Mutational analysis of a nanobody designed against an IS200-like transposase domain

The nanobody covers a surface made mostly of loops, with a few helical residues, where hydrophobic side chains lie among charged and polar ones. The target is a transposase IS200-like domain-containing protein from the PVC group. Every structure and every statement about binding here comes from computation, not from experiment.

Target sequence: MNRETLPQRKKLPHEIPPWVQLGTRHFITINCEKRDADILCREPTATALLESATFYEQIGRWYMWLMMIMPDHLHFIATFDLQRGVRPIVRAWKSYQAAKLSINWQSDFFEHRLRNDKEYEEKTHYVRMNPVRKGLVQTTEEWPFVMDRIRMIEQT

Starting nanobody sequence: EVQLVESGGGLVQAGGSLRLSCAASGRTDSINAMGWFRQAPGKERTFVARIRLFSGSTYYADSVKGRFTISRDNAKNTVYLQMNSLKPEDTAIYYCAAAKYGFTSTTAHYWGQGTQVTVSS

Folding the sequences together gives this model.
Amino acid sequence: MNRETLPQRKKLPHEIPPWVQLGTRHFITINCEKRDADILCREPTATALLESATFYEQIGRWYMWLMMIMPDHLHFIATFDLQRGVRPIVRAWKSYQAAKLSINWQSDFFEHRLRNDKEYEEKTHYVRMNPVRKGLVQTTEEWPFVMDRIRMIEQT
Amino acid sequence: EVQLVESGGGLVQAGGSLRLSCAASGRTDSINAMGWFRQAPGKERTFVARIRLFSGSTYYADSVKGRFTISRDNAKNTVYLQMNSLKPEDTAIYYCAAAKYGFTSTTAHYWGQGTQVTVSS
């Protein structure tokens, strides 16, 4: 039986740890205390935040689908280690960044569970478009302060 | 808050070379990219090249790839555009620009006064 050669790419499920495939995705928003100022989109701060998110993935705290850094807040979508819990993980990460990078966060953060692939796709689009919607860039590709797992596989 | 001063423009024969400089001063810790746009008479301002100040990553318009090289000197807060194999269609006012975020003609935050480059046949 001859296999048909297909142009499709199906790499995400095979590269994703089983606990991530079985887990739920959460949308997180973390705000700076001072709003309407550029706190986060300054180097090395932005790069350090993205590297720290990668480190948390390496040690199994979360699996990062998308992190978007805006001047006075950030959004991300991740699957979390539920034995440790979403809120303790985010609080620890916030605390580390505050100490290391001198960021003054608001004391709480927004969390919303994404119940299915449709909600995940809608929220992903919303997050990707945030810099364009805010008028900071004309296209999503212009925004440098982002980690986007799907786009990294497809585009670069 | 950031001031940009270009230099190095002039008249040159086709096939020749020029090197543009752009010195930044003021609150330069707020910018993440610097680079160049150009505007020919009666045309829209178009992108030429940019460099990311932290990473050193460069990006070029297709029309100048292989002929132009953008570089930076961190100590002097200065970027350079080495322009080789110049053609008459490279004739334009060249504007240095700096950006906090995206590097386009509508999203760049700071602009220099421009320097004329004229390439004669």
């Amino acid at each position: 039986m001859n296999r048909e050669t297909l142009p499709q790419r199906k790499k995400l499920p095979h590269e994703i740890p089983p606990w991530v495939q079985l887990g739920t995705r959460h949308f997180i928003t973390i705000n700076c205390e001072k709003r309407d100022a550029d706190i986060l989109c300054r180097e090395p701060t932005a790069t350090a935040l993205l590297e720290s998110a990668t480190f948390y993935e390496q040690i199994g705290r979360w699996y990062m689908w998308l992190m978007m850094i805006m001047p006075d807040h950030l959004h991300f979508i991740a699957t979390f280690d539920l034995q440790r819990g979403v809120r303790p993980i985010v609080r620890a990460w916030k605390s580390y960044q505050a100490a290391k990078l001198s960021i003054n966060w608001q004391s709480d953060f927004f969390e919303h569970r994404l119940r299915n692939d449709k909600e995940y796709e809608e929220k992903t689009h919303y997050v990707r478009m945030n810099p364009v919607r805010k008028g900071l860039v004309q296209t999503t590709e212009e925004w440098p302060f982002v980690m986007d797992r799907i786009r990294m596989i497809e585009q670069t | 808050e950031v001031q940009l001063v270009e230099s190095g423009g002039g008249l040159v024969q086709a096939g020749g070379s020029l090197r543009l400089s752009c010195a930044a001063s003021g609150r330069t810790d707020s910018i993440n990219a610097m680079g160049w746009f150009r505007q020919a008479p009666g045309k829209e301002r178009t992108f030429v090249a940019r460099i990311r100040l932290f990473s050193g990553s460069t990006y070029y318009a297709d029309s100048v790839k292989g002929r132009f090289t953008i570089s930076r000197d961190n100590a002097k807060n200065t970027v350079y555009l080495q322009m080789n194999s110049l053609k008459p269609e490279d004739t334009a006012i060249y504007y240095c620009a700096a950006a906090k975020y995206g590097f386009t003609s509508t999203t760049a935050h700071y602009w220099g006064q421009g320097t004329q480059v004229t390439v004669s046949s």

Numbering is sequential along each chain and follows no antibody scheme. Residues belong to the binder unless identified as the target's.

All three complementarity-determining regions (CDRs) touch the target in the starting model. In CDR1, Asp29 forms a salt bridge with target Arg42, which also lies near the like-charged Arg27 of the binder. Asn32 hydrogen-bonds to the backbone of target Cys41 and rests against target Phe145. In CDR2, Arg52 lies against target Pro144, while Phe54 covers target Glu43, Pro44 and Thr47.

In CDR3, Tyr101 hydrogen-bonds to target Asp38 and sits among target Cys41, Pro71, Leu136, Trp143 and Phe145. Thr104 contacts target Glu142, Thr106 hydrogen-bonds to target Gln138, and Thr107 meets target Val137. Each step mutates the baseline, meaning the best design so far, and is compared with it.

Step 1. His109Asn, in CDR3, ranks higher than the starting design and becomes the baseline. The mutation exchanges an imidazole ring for a smaller, neutral amide. Neither side chain makes a lasting contact with the target, so the contacts at this position do not explain the gain.

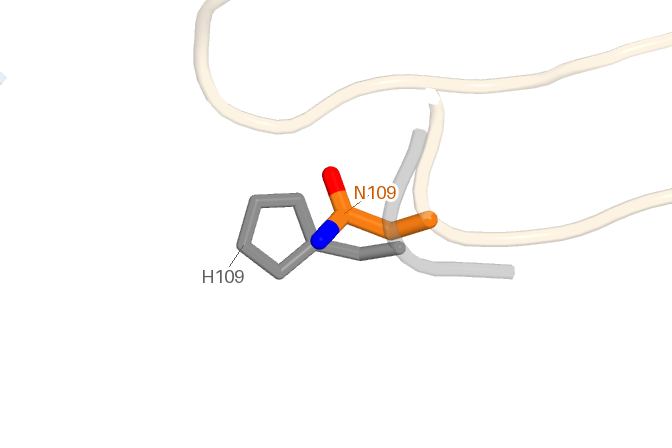
His109Asn, with the old side chain in gray and the new one in orange; target residues are blue in close-ups, but none is near enough to appear here. In every panel, a dashed line is a polar contact in that particular model; the text goes by what most predictions agree on, which may be fewer bonds.

Step 2. Tyr101Phe with Thr104Ser scores far below the baseline and is discarded. Phenylalanine keeps the aromatic ring but lacks the hydroxyl that bonds to target Asp38, and serine removes a methyl group from the residue lying against target Glu142. The variant cannot be placed reliably on the target, so its contacts are unknown. Either mutation, or both, could be responsible.

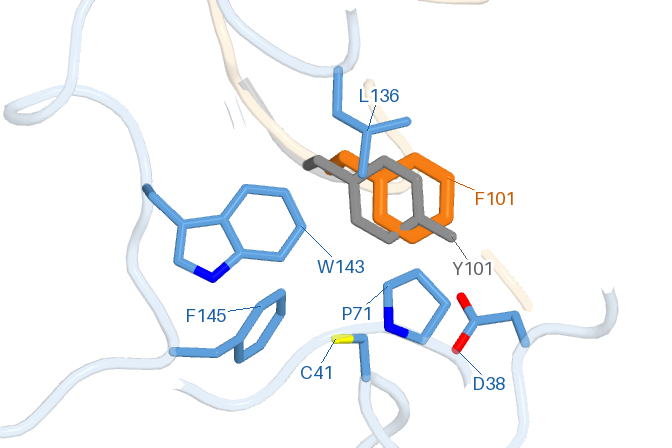
Tyr101Phe, overlaid on the baseline pose, with target Asp38, Cys41, Leu136, Trp143 and Phe145.

Step 3. Tyr101Pro ranks far lower, leaving the baseline unchanged. No dependable binding pose emerges. Proline has neither the reach to cover the target's hydrophobic cluster around Leu136, Trp143 and Phe145 nor a hydroxyl for target Asp38, and it constrains the backbone. This single mutation shows that position 101 is sensitive, although lost packing and an altered CDR3 shape are both plausible causes.

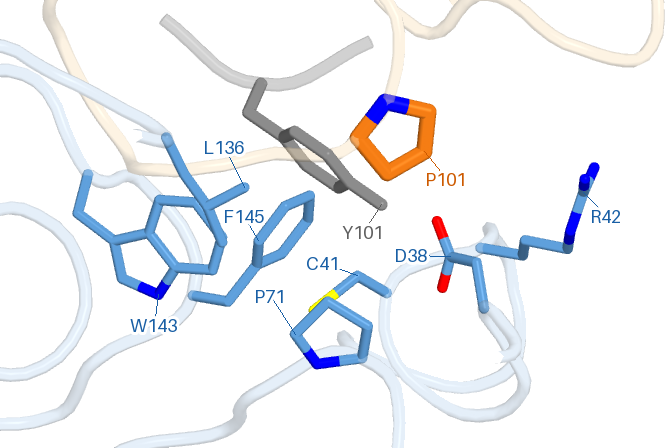
Tyr101Pro, overlaid on the baseline pose, with target Asp38, Cys41, Pro71, Leu136, Trp143 and Phe145.

Step 4. With Ser105Gly, the design scores about level with the baseline, and the mutation is not kept. Neither residue holds a contact with the target, but the surrounding interactions rearrange. The Phe103 backbone gains a hydrogen bond to target Glu142, and Thr104 gains packing against target Val137 and Gln138. Meanwhile, Asn32 loses its bond to target Cys41, and Thr107 loses its contacts with target Val137 and Glu142. The gains and losses appear to cancel.

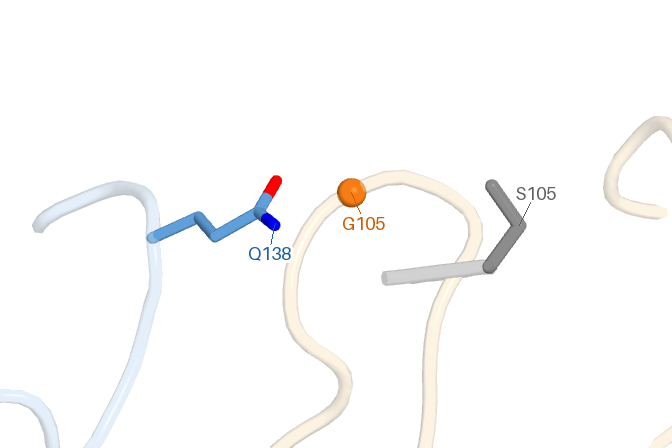
Ser105Gly near target Gln138, with the baseline binder overlaid on the new pose.

Step 5. Arg52Leu and Lys100Pro together rank far below the baseline and are dropped. Before the change, Arg52 rests on target Pro144 and Lys100 only grazes target Phe145; afterward, the model finds no convincing placement. Leucine is shorter than arginine and uncharged, while proline may distort the backbone next to Tyr101. The two effects cannot be separated.

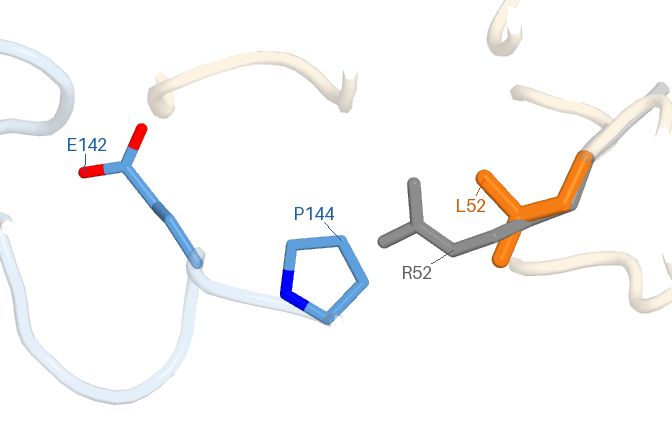
Arg52Leu, overlaid on the baseline pose, with target Glu142 and Pro144.

Step 6. The combination of Phe54Val, Phe103Leu and Thr107Gly scores far below the baseline, which stands. Valine offers less surface than the ring that covers target Glu43, Pro44 and Thr47. Glycine removes a threonine side chain that, in this baseline, touches target Val137 and Gln138 and hydrogen-bonds to target Glu142. Phe103 has only marginal contact with that glutamate. The variant has no reliable pose, possibly because side chains shrink in two loops at once.

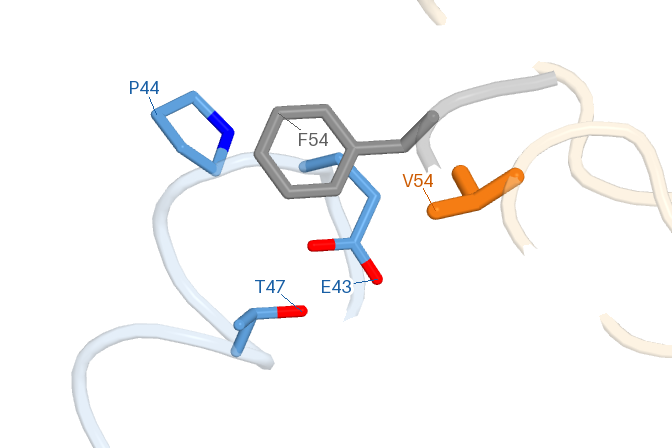
Phe54Val beside target Glu43, Pro44 and Thr47.

Step 7. A variant carrying Arg52Trp, Phe54Arg and Tyr101Arg ranks far lower and is set aside. A bulky indole replaces the flexible side chain at target Pro144, and two aromatic packing residues become positively charged. Target Glu43 and Asp38 might seem suitable partners for the arginines, but no trustworthy complex is predicted. Placing a charge in the hydrophobic surroundings of position 101 is probably costly, though this step does not isolate it.

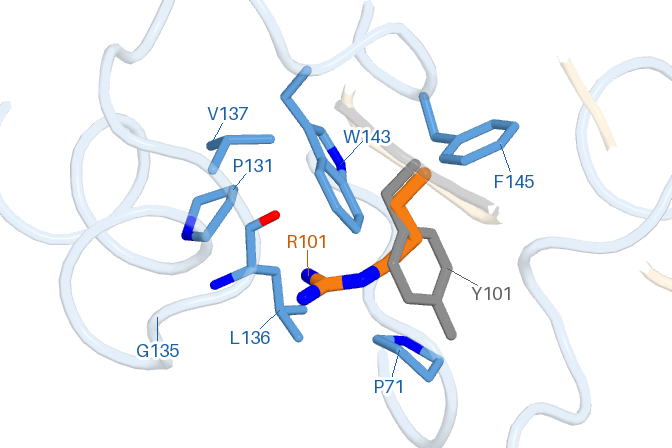
Tyr101Arg, overlaid on the baseline pose, with target Pro71, Leu136, Val137, Trp143 and Phe145.

Step 8. Phe54Tyr with Thr104Lys scores above the baseline, and both mutations are carried forward alongside Asn109. The contact partners stay the same: Tyr54 covers target Glu43, Pro44 and Thr47, and Lys104 lies against target Glu142. A hydroxyl on the ring may suit this partly polar patch, and lysine may benefit from the nearby negative charge. Neither residue forms a new hydrogen bond or salt bridge, however, and neither can be credited alone.

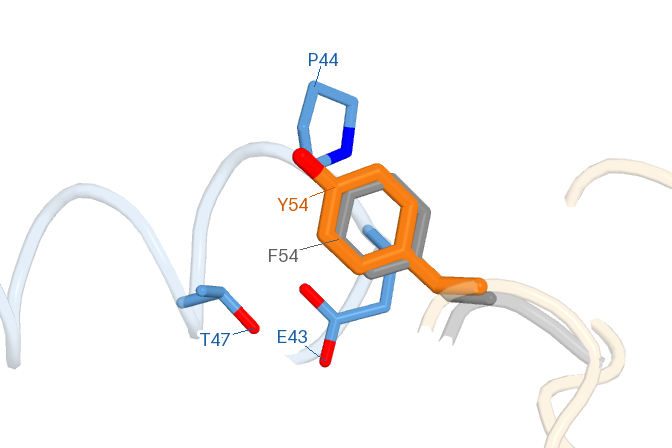
Phe54Tyr beside target Glu43, Pro44 and Thr47.

Step 9. Pairing Tyr54Phe with Ser105Gly gives a design that ranks lower and is not adopted. Phe54 keeps the same partners as tyrosine, and the Gly105 backbone gains a hydrogen bond to target Gln138. Lys104 leaves target Glu142, bonding instead to the backbone of target Gly135 and touching target Leu136 and Val137. Thr107 loses its contacts with target Val137 and Glu142. Since Ser105Gly alone is neutral in step 4, the result suggests a preference for tyrosine at position 54, although the rearranged CDR3 could also account for it.

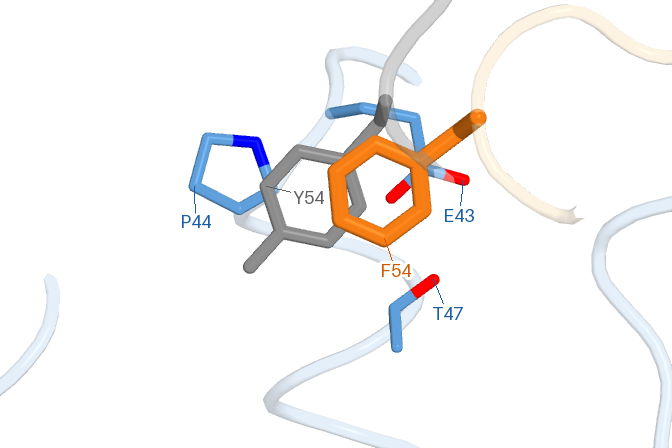
Tyr54Phe beside target Glu43, Pro44 and Thr47.

Step 10. Tyr101Phe and Gly102Gln place the design far below the baseline, and neither is retained. The hydroxyl that bonds to target Asp38 is again removed, while a much larger residue replaces a glycine that skims target Val137 and Glu142. Crowding at position 102 may add to the cost of changing the tyrosine, but the predicted pose is too uncertain to show this.

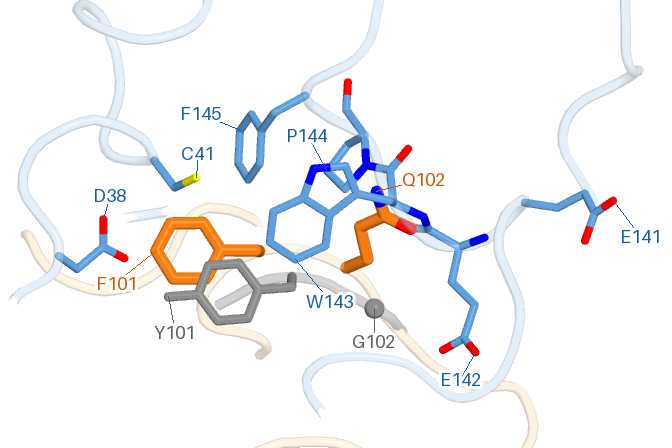
Tyr101Phe and Gly102Gln, overlaid on the baseline pose, with target Asp38, Cys41 and Glu141 through Phe145.

Step 11. Gly102Ala, Lys104Thr and Ser105Gly together rank higher and form the new baseline. Ala102 keeps the light contacts with target Val137 and Glu142 and also brushes target Pro144. Whereas Lys104 simply rests on target Glu142, the restored Thr104 hydrogen-bonds to it and to the backbone of target Gln138, while packing against target Val137. Position 105, previously without a contact, now bonds through its backbone to target Glu142. These interactions appear to outweigh the loss of the Thr107 contacts with target Val137 and Glu142. Ser105Gly brings no gain in steps 4 and 9, so any benefit from it probably depends on its neighbors.

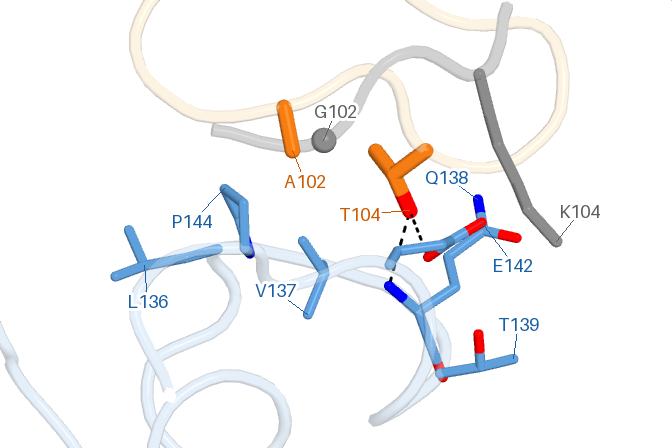
Lys104Thr and Gly102Ala with target Val137, Gln138, Glu142 and Pro144.

Step 12. With Asp29Ser, Tyr54Phe and Gly105Ser, the design scores far below the baseline and is discarded. The binder shifts on the target, and none of the three new residues holds a stable contact. The salt bridge to target Arg42, the ring packing around target Pro44 and the backbone bond to target Glu142 all disappear. Thr104 also loses its hold on target Val137, Gln138 and Glu142. Because all three CDRs change, the shift cannot be assigned to one mutation.

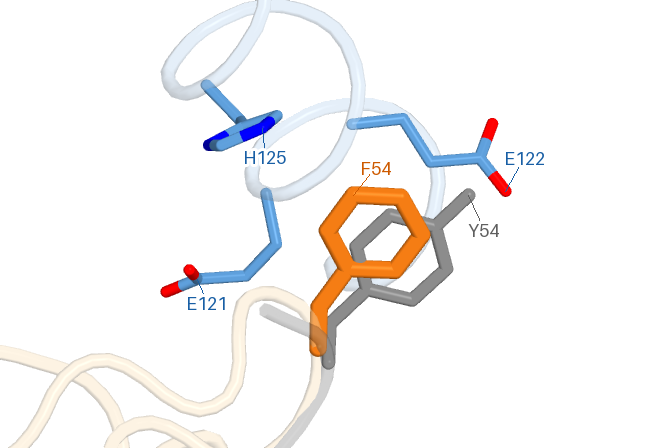
Tyr54Phe with target Glu121, Glu122 and His125, with the baseline binder overlaid on the new pose.

Step 13. Asn32Phe ranks far lower, so asparagine stays. Its small amide bonds to the backbone of target Cys41 while fitting against target Phe145. A phenyl ring could in principle pack with that aromatic neighbor, but the variant has no well-defined pose. The likely explanation is that the ring is too large for the space and cannot supply the hydrogen bond.

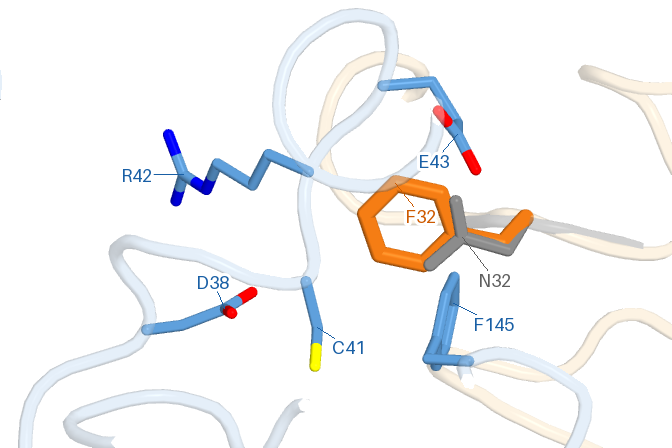
Asn32Phe, overlaid on the baseline pose, with target Asp38, Cys41, Arg42, Glu43 and Phe145.

Step 14. Arg52Met combined with Phe103Tyr scores far below the baseline and is not kept. Methionine preserves a long, flexible chain at the position facing target Pro144 but lacks the charged guanidinium group. Tyrosine adds a hydroxyl to a residue that only just reaches target Glu142. The binder can no longer be positioned with confidence, and the modest baseline contacts do not explain so large a fall.

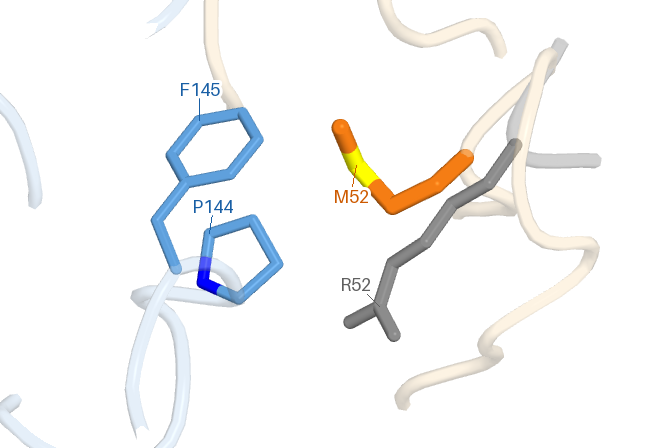
Arg52Met beside target Pro144 and Phe145.

Step 15. Tyr54Phe and Tyr101Phe jointly rank far lower, and the baseline keeps both tyrosines. Only two hydroxyl groups are removed, yet no reliable pose remains. In this baseline, Tyr101 packs against target Asp38 without the earlier hydrogen bond, so loss of that bond is not a sufficient explanation. The shared outcome of steps 2, 10 and 15 points toward Tyr101Phe, although another mutation accompanies it each time.

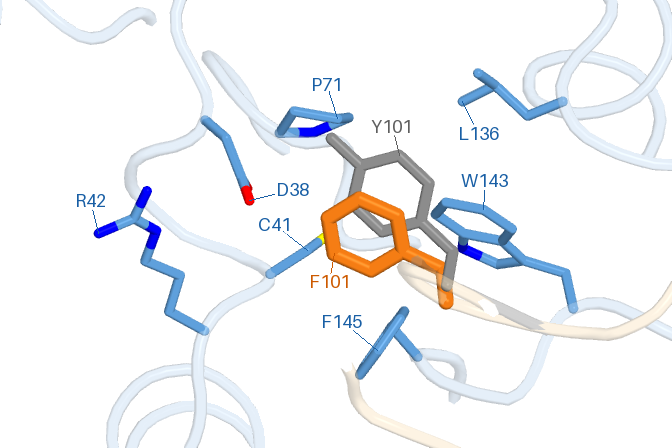
Tyr101Phe, overlaid on the baseline pose, with target Asp38, Cys41, Pro71, Leu136, Trp143 and Phe145.

Step 16. Arg52Ser with Tyr54Phe scores far below the baseline and is dropped. The short serine loses the contact with target Pro144. Phe54 keeps target Glu43 and Thr47, leaves target Pro44, and picks up target Ala46, Leu50, Pro144 and Phe145, perhaps by moving into space vacated by arginine. Here, broader contact by one residue does not translate into stronger predicted binding.

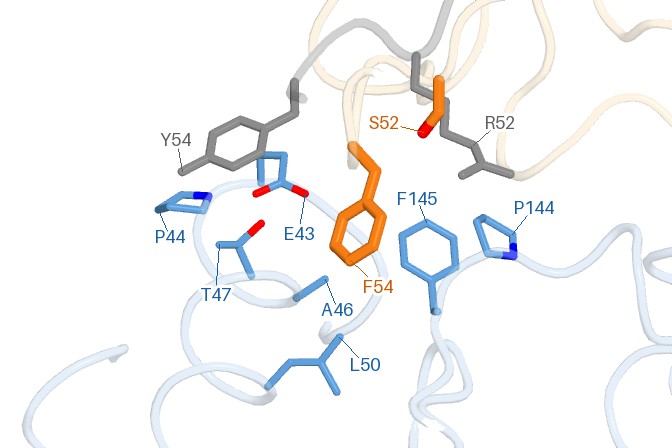
Tyr54Phe and Arg52Ser with target Glu43, Pro44, Ala46, Thr47, Leu50, Pro144 and Phe145.

Step 17. The pair Tyr54Leu and Tyr101Ile ranks far lower, leaving the baseline in place. Branched aliphatic side chains replace the rings that cover the target's Pro44 patch and its hydrophobic cluster, and the model yields no credible arrangement of the complex. Hydrophobicity alone seems insufficient at one or both positions, where the flat shape, reach and polar tip of tyrosine may all matter.

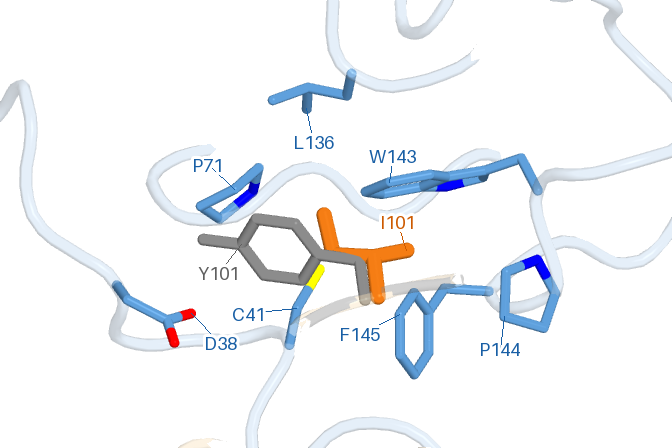
Tyr101Ile, overlaid on the baseline pose, with target Asp38, Cys41, Pro71, Leu136, Trp143 and Phe145.

The best design overall is the one from step 11. It differs from the start by Phe54Tyr, Gly102Ala, Ser105Gly and His109Asn, with position 104 back at threonine. It ranks far higher than the starting design, and its interface is predicted with moderate confidence.

Final nanobody sequence: EVQLVESGGGLVQAGGSLRLSCAASGRTDSINAMGWFRQAPGKERTFVARIRLYSGSTYYADSVKGRFTISRDNAKNTVYLQMNSLKPEDTAIYYCAAAKYAFTGTTANYWGQGTQVTVSS

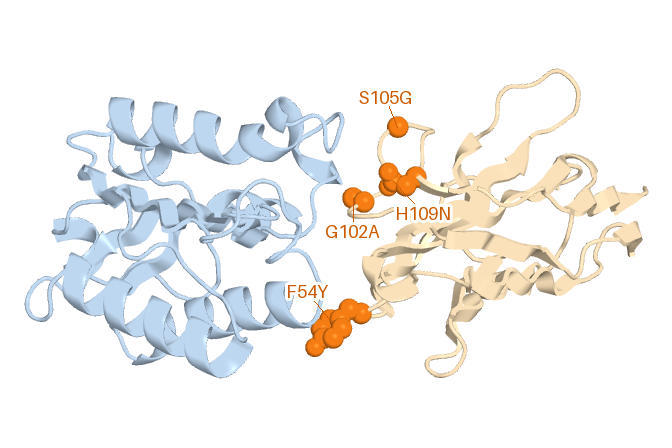
The final complex, with the target in pale blue, the binder in pale orange and the side chains that differ from the start as orange spheres.

On this target, the predictions favor a tyrosine at binder position 101, set against target Asp38, Cys41, Pro71, Leu136, Trp143 and Phe145. In CDR1, they favor a small hydrogen-bonding residue, Asn32, at the backbone of target Cys41. The best design also keeps the acidic Asp29 opposite target Arg42, the long Arg52 on target Pro144, and an aromatic ring, preferably tyrosine, at position 54. Support for those three positions comes only from combined mutations.

Along target Val137, Gln138 and Glu142, the predictions favor the compact set of Ala102, Thr104 and Gly105, with the last two supplying hydrogen bonds. Asn109 is also preferred over histidine, for reasons the contacts do not reveal. The clearest changes to avoid are proline at position 101 and a bulky ring at position 32. More broadly, every variant that replaces Tyr101 or Arg52 ranks far lower, even when the substitute is similar in shape.